Mutating an antibody Fv against a Lysobacter DUF4279 protein

The target was a DUF4279 domain-containing protein from Lysobacter: MHQGEVYFRIWGDGFDPDLVTERTGLLPTRVARRGHPTPRHSAWVLSSGKIEGELIDVYALSNGLVAQLAEHTGTLRALIQEHDLSAVLQVVLRFSKDPAISMPAVGFESFTVAFLAGIGASIDVDTYQAG

The starting binder was an antibody Fv: VH: EVQLQQSGPELVKPGASVKMSCKASGYDFIRYFMHWVKQKPGQGLEWIGYILAHMDHAKYNEKFKGKATLTSDKSSSTAYMELSSLASEDSAVYYCARLDLYHGKAYWGQGTLVTVSA VL: NIMMTQSPSSLAVSAGEKVTMSCKSSQSLLEKELGKNFLAWYQQKPGQSPKLLIYWASTRQSGVPDRFTGSGSGTDFTLTISSVQAEDLAVYYCHQYYRGHTFGGGTKLEIK

Co-folded model of the target and the binder:
Amino acid sequence: MHQGEVYFRIWGDGFDPDLVTERTGLLPTRVARRGHPTPRHSAWVLSSGKIEGELIDVYALSNGLVAQLAEHTGTLRALIQEHDLSAVLQVVLRFSKDPAISMPAVGFESFTVAFLAGIGASIDVDTYQAG
Amino acid sequence: EVQLQQSGPELVKPGASVKMSCKASGYDFIRYFMHWVKQKPGQGLEWIGYILAHMDHAKYNEKFKGKATLTSDKSSSTAYMELSSLASEDSAVYYCARLDLYHGKAYWGQGTLVTVSA
Amino acid sequence: NIMMTQSPSSLAVSAGEKVTMSCKSSQSLLEKELGKNFLAWYQQKPGQSPKLLIYWASTRQSGVPDRFTGSGSGTDFTLTISSVQAEDLAVYYCHQYYRGHTFGGGTKLEIK
């Protein structure tokens, strides 16, 4: 079985992640608050959740996240600029070693790409082999 | 209908602590910040802090760190504020409020009167 | 820490008159990407909890009469009541929600 997760992450030094929740109304999946000495960054994360299966549909997972985020493009861009933040759409895939299971396709709809570009976010894909 | 029902008035001695409640109804309690606001008799409003039950996280005005402690109970949709080491300057009405000003929503409790008697 | 200053502290007018009150912030409340000022106005009648009148500096809350108008931008904001009525007797507070939360000291409105 493959494992997959897609999440949207905003992070930076010293910003309050509650601002994202407060200004968008979106509840984060997880939050990191800058510590002394760790963690070095505060972060706000909205995740698809971890999925296990023979098919990991990266389009569906990313579409689901962007459907929640896109109406907040202006707010997210303002926060990123105001607090000098970074943003990423992160794909994490752990591939099964079973040769009978096909590799998942990785791709993004034009709407997803447009949303990420509108807020200055990057895409990052981490791939791992199970075992 | 959104309602915030606060606990009744408290008469307390200096040096004691008091814990008041704010029971929310008519909305999904864990999804919104609950703010607390102090108003001394005949005076203005002063922001104490907020709590978000979803993350079980409270943030405080620096002035009230060590004085106020904010907690919540998700199962009863109730926010709590505890005031410690009470003094005469703590005599006030304390409001809970759901403030979602990005969307133009504000709902206030009726206030809890705390009187610290010498 | 954003400080909020309201003036005047009190005023008295006759019913039907126009009232203007001021709120100033120590830092700009304008978020330029959104074009919005993070400033609200509340009305608190005697013995009652505060009631939201205006948010985003100039947007009236649903059910608030047209005689209440918020204006201003950046650091200088104004609440105007175009024709004061007897039920407008209250204290009016401004509130910044840009970074943290700060209320102004209030303006008490009395009707002669």
């Amino acid at each position: 079985m493959h494992q997959g997760e897609v999440y949207f992450r905003i992070w930076g030094d010293g910003f309050d992640p509650d601002l994202v929740t407060e200004r968008t109304g979106l509840l984060p999946t997880r939050v990191a608050r800058r510590g002394h000495p760790t963690p070095r960054h505060s972060a706000w994360v909205l995740s698809s959740g971890k999925i296990e299966g023979e098919l990991i549909d990266v389009y569906a997972l990313s579409n689901g996240l962007v459907a929640q985020l896109a109406e907040h493009t202006g707010t997210l861009r303002a926060l990123i600029q105001e607090h000098d933040l970074s943003a990423v759409l992160q794909v994490v895939l752990r591939f099964s070693k079973d040769p009978a299971i096909s590799m998942p396709a990785v791709g993004f709809e034009s709407f997803t790409v447009a949303f990420l570009a509108g807020i200055g976010a990057s895409i990052d894909v981490d791939t791992y082999q199970a075992g | 209908e959104v309602q915030l029902q606060q606990s009744g008035p408290e008469l307390v001695k200096p040096g004691a602590s008091v814990k008041m409640s704010c029971k929310a109804s008519g909305y999904d309690f864990i999804r919104y910040f609950m703010h607390w606001v102090k108003q001394k008799p005949g005076q203005g409003l002063e922001w104490i802090g907020y709590i978000l039950a979803h993350m079980d996280h409270a943030k405080y005005n620096e002035k009230f760190k060590g004085k106020a402690t904010l907690t919540s109970d998700k199962s009863s949709s109730t926010a709590y504020m505890e005031l410690s080491s009470l003094a005469s300057e703590d005599s006030a009405v304390y409001y809970c409020a759901r403030l979602d000003l990005y969307h133009g929503k504000a709902y206030w409790g009726q206030g809890t009167l705390v009187t610290v008697s010498a | 820490n954003i400080m909020m200053t309201q003036s005047p502290s009190s005023l008295a007018v006759s019913a039907g008159e126009k009232v203007t009150m001021s709120c100033k912030s120590s830092q700009s409340l304008l978020e330029k990407e959104l074009g919005k000022n993070f400033l609200a106005w509340y009305q608190q009648k005697p013995g009652q909890s505060p009631k939201l009148l205006i948010y985003w500096a100039s947007t009236r809350q649903s059910g608030v009469p047209d005689r209440f108008t918020g204006s201003g931008s950046g650091t200088d904001f104004t609440l105007t009541i175009s024709s004061v009525q007897a039920e407008d007797l209250a204290v009016y507070y401004c509130h910044q929600y840009y970074r943290g939360h700060t209320f102004g000291g209030g303006t008490k409105l009395e009707i002669k």

The site centred on a helical stretch of the target bearing D18, T21, E22 and R23. The heavy chain covered much of it and reached the target's loop residues D16, L27, P28 and R33. The light chain met target E22 and R23, along with a second helix running through G74 to E82. Residues are numbered sequentially along each chain, not by an antibody scheme. All structures and effects on binding were computed, not measured.

Variant 1. What light-chain Y98→R and H101→Y produced was tighter predicted binding than the starting design had. Both sat in CDR-L3. Arginine kept the backbone hydrogen bond to target R23 and replaced tyrosine's hydrogen bond and packing with target E82 by a salt bridge. At position 101, tyrosine hydrogen-bonded to target E22 as histidine had, and heavy-chain Y50 gained a bond to the same glutamate. Better pairing with these two acids may explain the gain. Both mutations were carried forward.

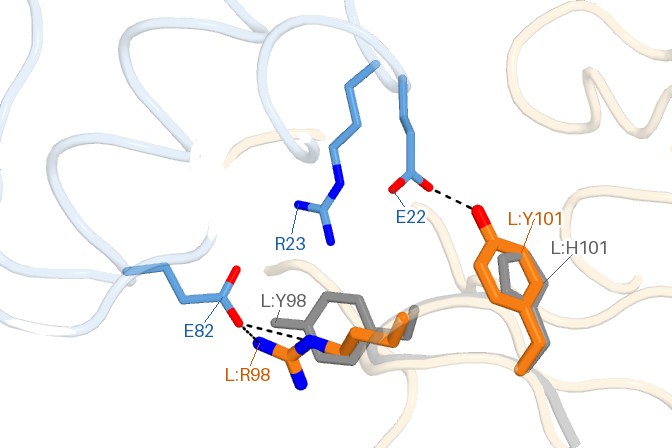
Light-chain Y98→R and H101→Y beside target E22, R23 and E82, with old side chains gray, new ones orange and target residues blue. Throughout, dashed lines are the polar contacts of just the one model drawn; the description keeps to bonds found in a majority of the models.

Variant 2. Binding was modelled for light-chain E31→R and R98→Y, which hurt it severely relative to the best design so far. In CDR-L1, E31 had rested on target A78, close to the like charge of target E82, so a charge reversal looked reasonable on paper. Yet the variant could not be placed reliably on the target, leaving no new contacts to explain the loss. The pair was discarded.

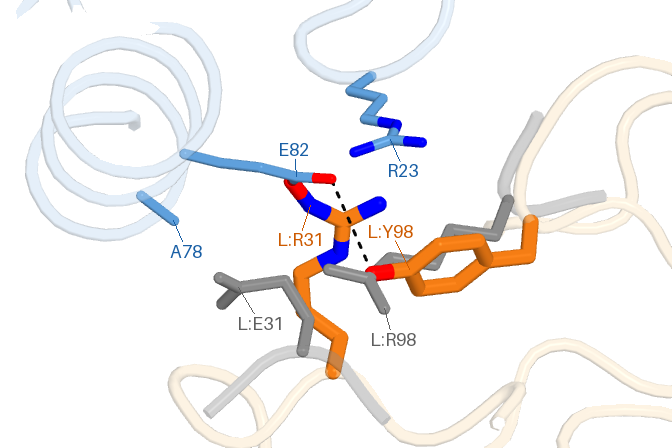
Light-chain E31→R and R98→Y with target R23, A78 and E82.

Variant 3. The variant with heavy-chain Y102→R and light-chain Y101→R was dropped, as it was predicted to bind worse. In CDR-H3, Y102 had lain against target E22 and R23 and hydrogen-bonded to R23; arginine kept only the packing on R23. Light-chain R101 formed a salt bridge with target E22, while heavy-chain Y50 lost its bond to that residue. Added positive charge beside the target's arginine may have outweighed the new bridge.

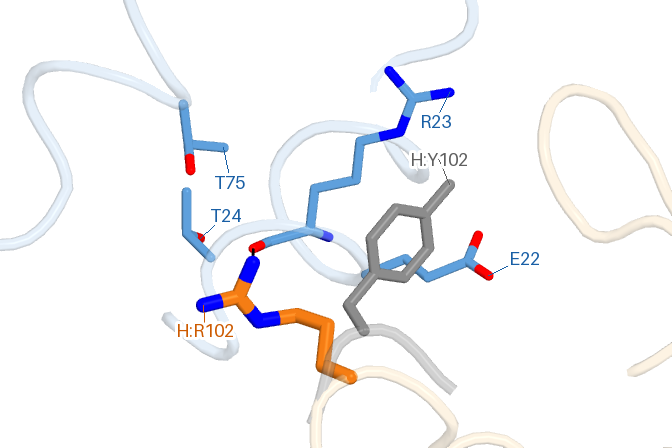
Heavy-chain Y102→R with target E22, R23, T24 and T75.

Variant 4. Carrying heavy-chain Y102→F and H103→F, the binder was expected to attach more firmly. F102 gave up tyrosine's hydrogen bond and its contact with target E22 but stayed against target R23. H103 had only grazed the surface, whereas F103 settled across target R23, T24 and G25. That broader nonpolar contact was a plausible source of the gain, although the mutations were not tested separately. Both were kept.

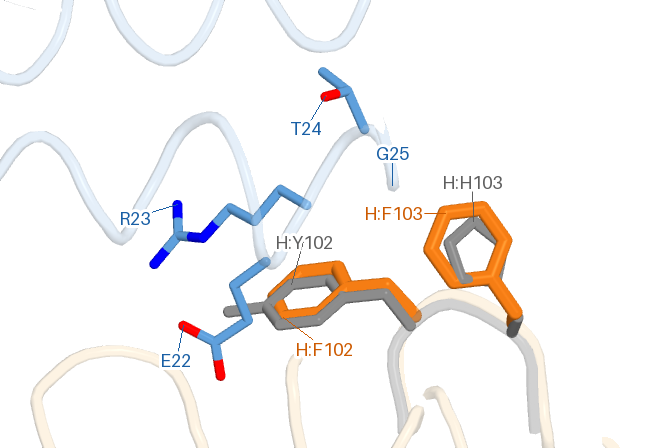
Heavy-chain Y102→F and H103→F with target E22, R23, T24 and G25.

Variant 5. Once heavy-chain K59→F and light-chain R98→Y were made, the predicted interaction was badly undermined, and neither was retained. Each removed a salt bridge, from K59 in CDR-H2 to target D16 and from R98 to target E82. Neutral rings cannot replace such charge pairs, which may have mattered, but the modelled complex was too uncertain to show what the rings did.

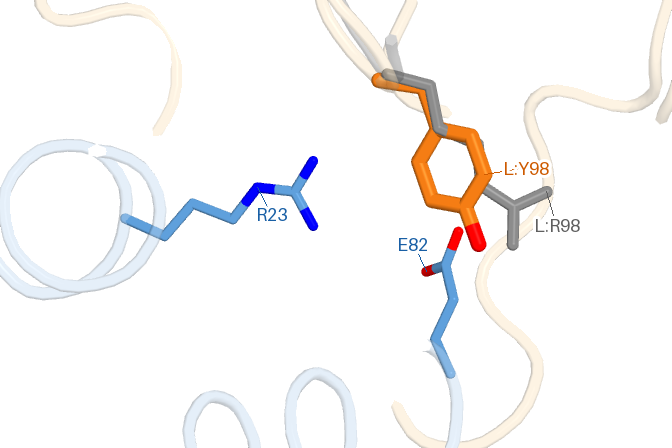
Light-chain R98→Y overlaid on the earlier design's pose, with target R23 and E82.

Variant 6. Light-chain E31→R and L34→F sent computed binding far below that of the best design so far and were rejected. L34 had fitted against G74 and A78, two small residues on the target's second helix, and E31 had also touched A78. Two bulkier side chains may have crowded this spot, though no dependable binding geometry emerged to confirm it. E31→R had now appeared in two large losses, never alone.

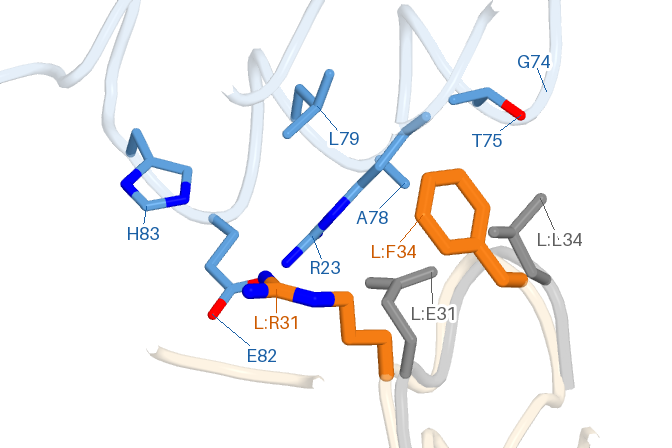
Light-chain E31→R and L34→F overlaid on the earlier design's pose, near target G74, T75, A78 and E82.

Variant 7. What heavy-chain F102→R and light-chain Y101→N produced was much weaker predicted binding, so both were left behind. R102 still lay against target R23 and added hydrogen bonds to the backbone of target E22 and T24. However, its neighbour F103 lost its packing on target R23, T24 and G25, and the short light-chain N101 no longer reached target E22. The new hydrogen bonds apparently could not repay the lost aromatic contact.

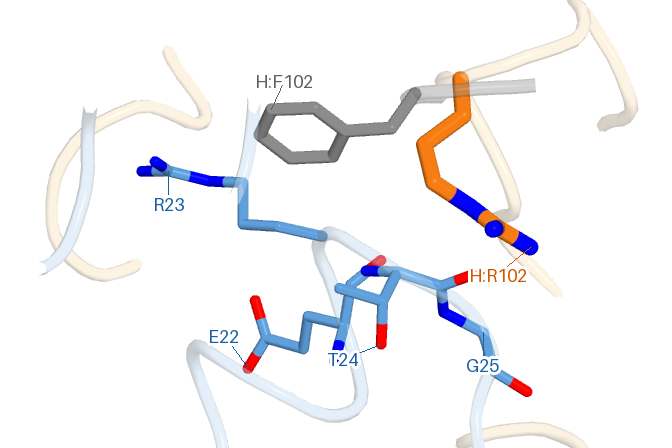
Heavy-chain F102→R with target E22, R23, T24 and G25.

Variant 8. Binding was computed for heavy-chain F102→D and F103→A, which hurt it and were not kept. Aspartate might have paired with target R23, but it only brushed that residue and the like-charged target E22. Alanine made no lasting contact, and heavy-chain Y50 lost its hydrogen bond to target D18. The result suggested that this patch favored coverage by large rings over a nominally complementary charge.

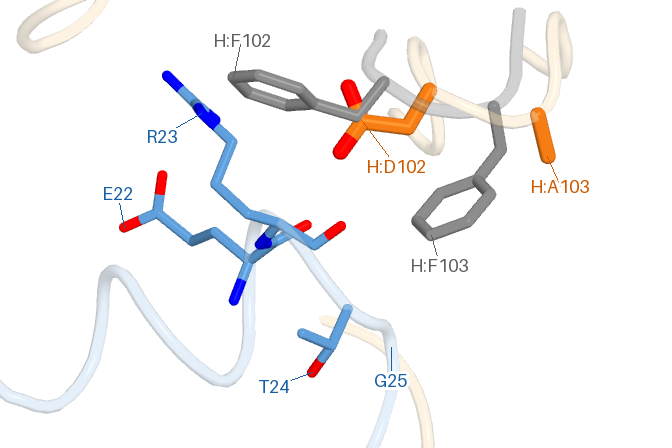
Heavy-chain F102→D and F103→A with target E22, R23, T24 and G25.

Variant 9. The heavy-chain M55→D and D100→Q variant was a keeper, predicted to bind the target better. In CDR-H2, methionine's packing against target P28 and V31 gave way to a salt bridge between aspartate and target R33, despite the like charge of target D18 nearby. Position 100 in CDR-H3 had no persistent target contact before or after. The bridge was the visible explanation, but an indirect benefit from removing the charge at 100 remained possible.

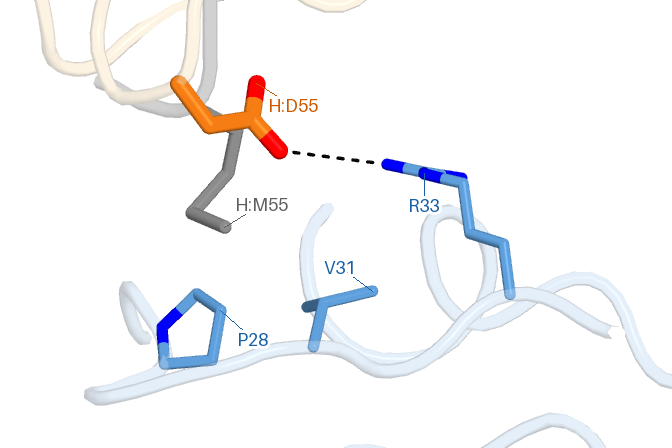
Heavy-chain M55→D with target P28, V31 and R33.

Variant 10. Carrying light-chain E33→V and Y101→N, the binder was expected to attach about as firmly, and the best design so far stood. Valine in CDR-L1 lost the salt bridge to target R77 but still touched R77 and A78 and added target Q81. N101 again gave up the hydrogen bond to target E22. Neither polar contact seemed essential, which pointed toward heavy-chain F102→R as the likelier cause of the loss in variant 7.

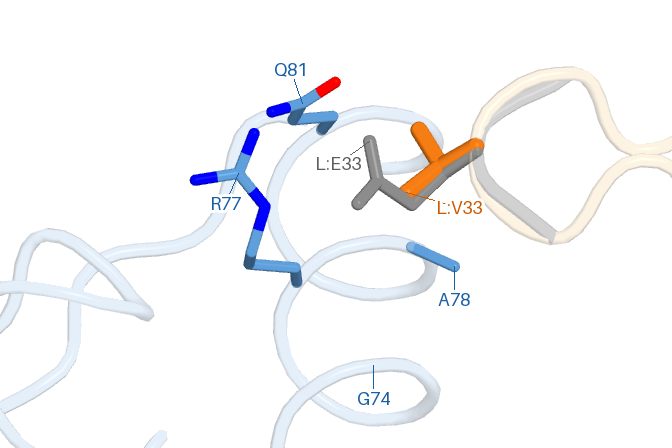
Light-chain E33→V with target G74, R77, A78 and Q81.

Variant 11. Once heavy-chain H54→L and light-chain R99→Q were made, the modelled interaction was weakened, and the pair was set aside. Leucine in CDR-H2 preserved the contact with target L27, but its side chain could not hydrogen-bond to the backbone of target P28. Glutamine in CDR-L3 lost the salt bridge to target E82 and found no stable substitute. Either missing interaction, or both, could have been responsible.

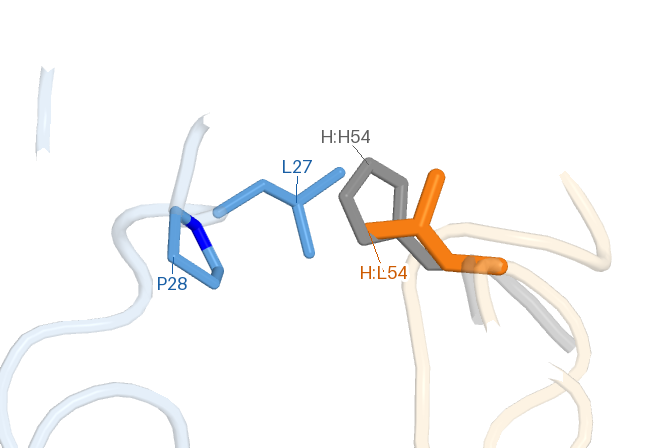
Heavy-chain H54→L with target L27 and P28.

Variant 12. Heavy-chain F33→Q and H57→E brought predicted binding sharply down from the best design so far and were discarded. F33 in CDR-H1 had spanned target D18, T21 and E22, while H57 in CDR-H2 had leaned on target R33 and hydrogen-bonded to it. Exchanging a broad ring for a flexible amide may have removed a central support, but without a trustworthy pose the cause stayed open.

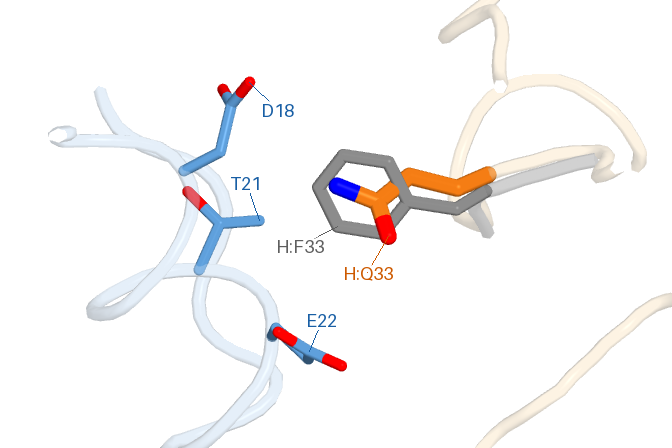
Heavy-chain F33→Q overlaid on the earlier design's pose, with target D18, T21 and E22.

Variant 13. What heavy-chain H57→R and F102→Y produced was far weaker computed binding, and neither was adopted. R57 gained a salt bridge to target D18 but put positive charge beside target R33, histidine's former partner. Heavy-chain D55 lost its bridge to R33, and heavy-chain H54 its bond to the target P28 backbone. Y102 kept its packing and added a hydrogen bond to target T75, so disruption of CDR-H2 seemed the likelier cause.

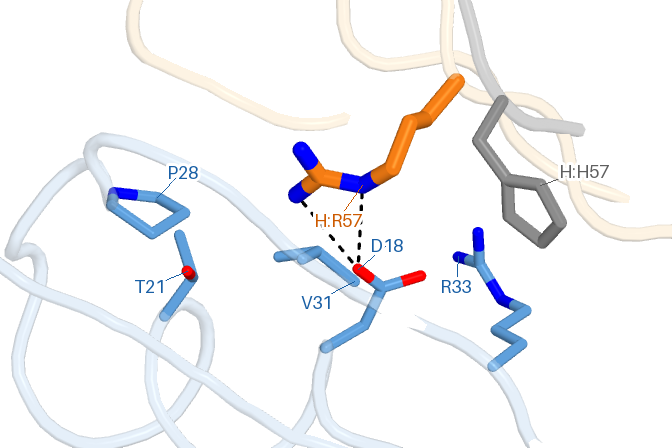
Heavy-chain H57→R with target D18, T21, P28, V31 and R33.

Variant 14. Binding was modelled for heavy-chain H54→Y and Q100→N, which neither helped nor hurt appreciably and were not carried forward. Tyrosine retained both the contact with target L27 and the hydrogen bond to the target P28 backbone, adding some packing on P28. Position 100 still did not engage the target. Set beside the leucine in variant 11, this suggested that position 54 suited a ring able to donate a hydrogen bond.

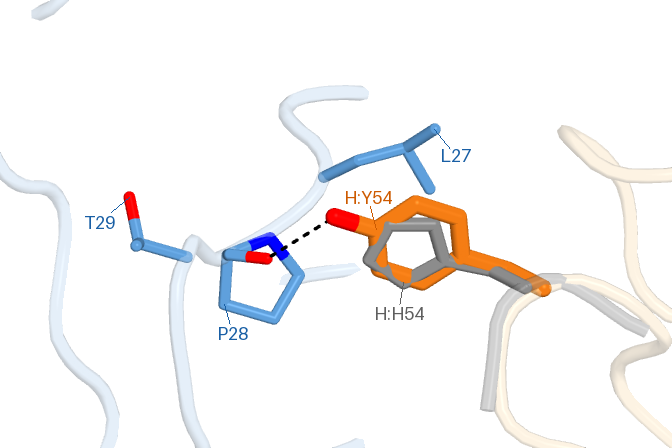
Heavy-chain H54→Y with target L27, P28 and T29.

Variant 15. The light-chain E33→Y and R98→A variant brought no real gain or loss in predicted binding, leaving the best design so far unchanged. Tyrosine traded the salt bridge with target R77 for packing along target A78, Q81 and E82. Alanine lost the bridge to target E82 but kept the backbone hydrogen bond to target R23. Either the two bridges contributed little, or the new packing made up for them.

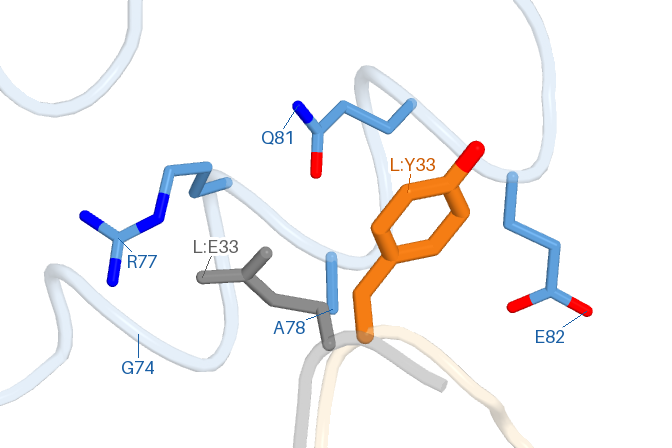
Light-chain E33→Y with target G74, R77, A78, Q81 and E82.

Variant 16. Heavy-chain F102→Y and light-chain F38→E left computed binding about level with the best design so far and were not taken up. Tyrosine stayed against target R23 and hydrogen-bonded to it, while losing touch with target T75. Glutamate in CDR-L1 replaced ring packing on the same arginine with a salt bridge. Polar groups pay a price for leaving water, which may be why the exchange came out even.

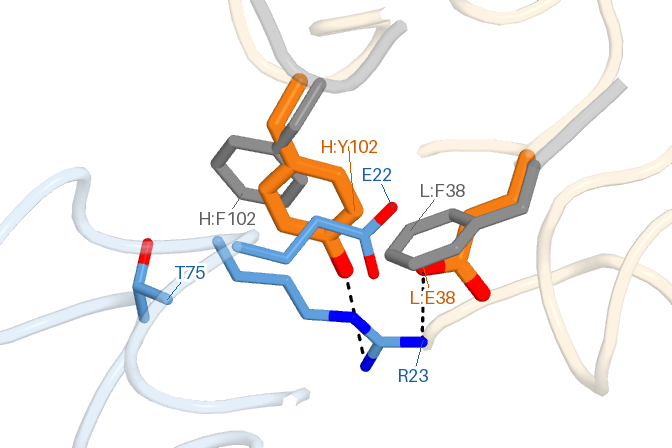
Heavy-chain F102→Y and light-chain F38→E with target E22, R23 and T75.

The best design overall was variant 9, which combined light-chain Y98→R and H101→Y with heavy-chain M55→D, D100→Q, Y102→F and H103→F. It had a confidently modelled interface and was predicted to bind far better than the starting design.

Its sequence was: VH: EVQLQQSGPELVKPGASVKMSCKASGYDFIRYFMHWVKQKPGQGLEWIGYILAHDDHAKYNEKFKGKATLTSDKSSSTAYMELSSLASEDSAVYYCARLQLFFGKAYWGQGTLVTVSA VL: NIMMTQSPSSLAVSAGEKVTMSCKSSQSLLEKELGKNFLAWYQQKPGQSPKLLIYWASTRQSGVPDRFTGSGSGTDFTLTISSVQAEDLAVYYCHQYRRGYTFGGGTKLEIK

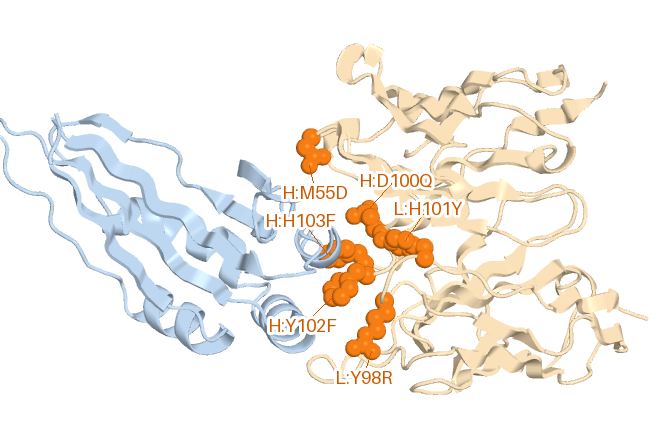
The final complex, with the target pale blue, the binder pale orange and side chains that differ from the start as orange spheres.

Against this target, the predictions favored aromatic cover over the first helix: heavy-chain F33 on target D18, T21 and E22, phenylalanine or tyrosine at heavy-chain 102 against target R23, and heavy-chain F103 across target R23 to G25. Along the target's loops they favored a polar heavy-chain network, with a hydrogen-bonding ring at 54 for the target P28 backbone, D55 and H57 for target R33, and K59 for target D16. On the light chain, the favored design placed L34 against target G74 and A78 and offered positive charge to target E82 through R98 and R99, although alanine was tolerated at 98. Light-chain 33, 38 and 101 also accepted some quite different side chains.

The predictions disfavored arginine at heavy-chain 57 or 102, next to the target's own arginines, and the removal of the central aromatic rings. Variants containing light-chain E31→R or R98→Y also fared much worse, for reasons the contacts did not settle. Because every mutation came with a partner, these preferences remain inferences, but a new salt bridge or hydrogen bond repeatedly failed to improve predicted binding when established contacts nearby were lost.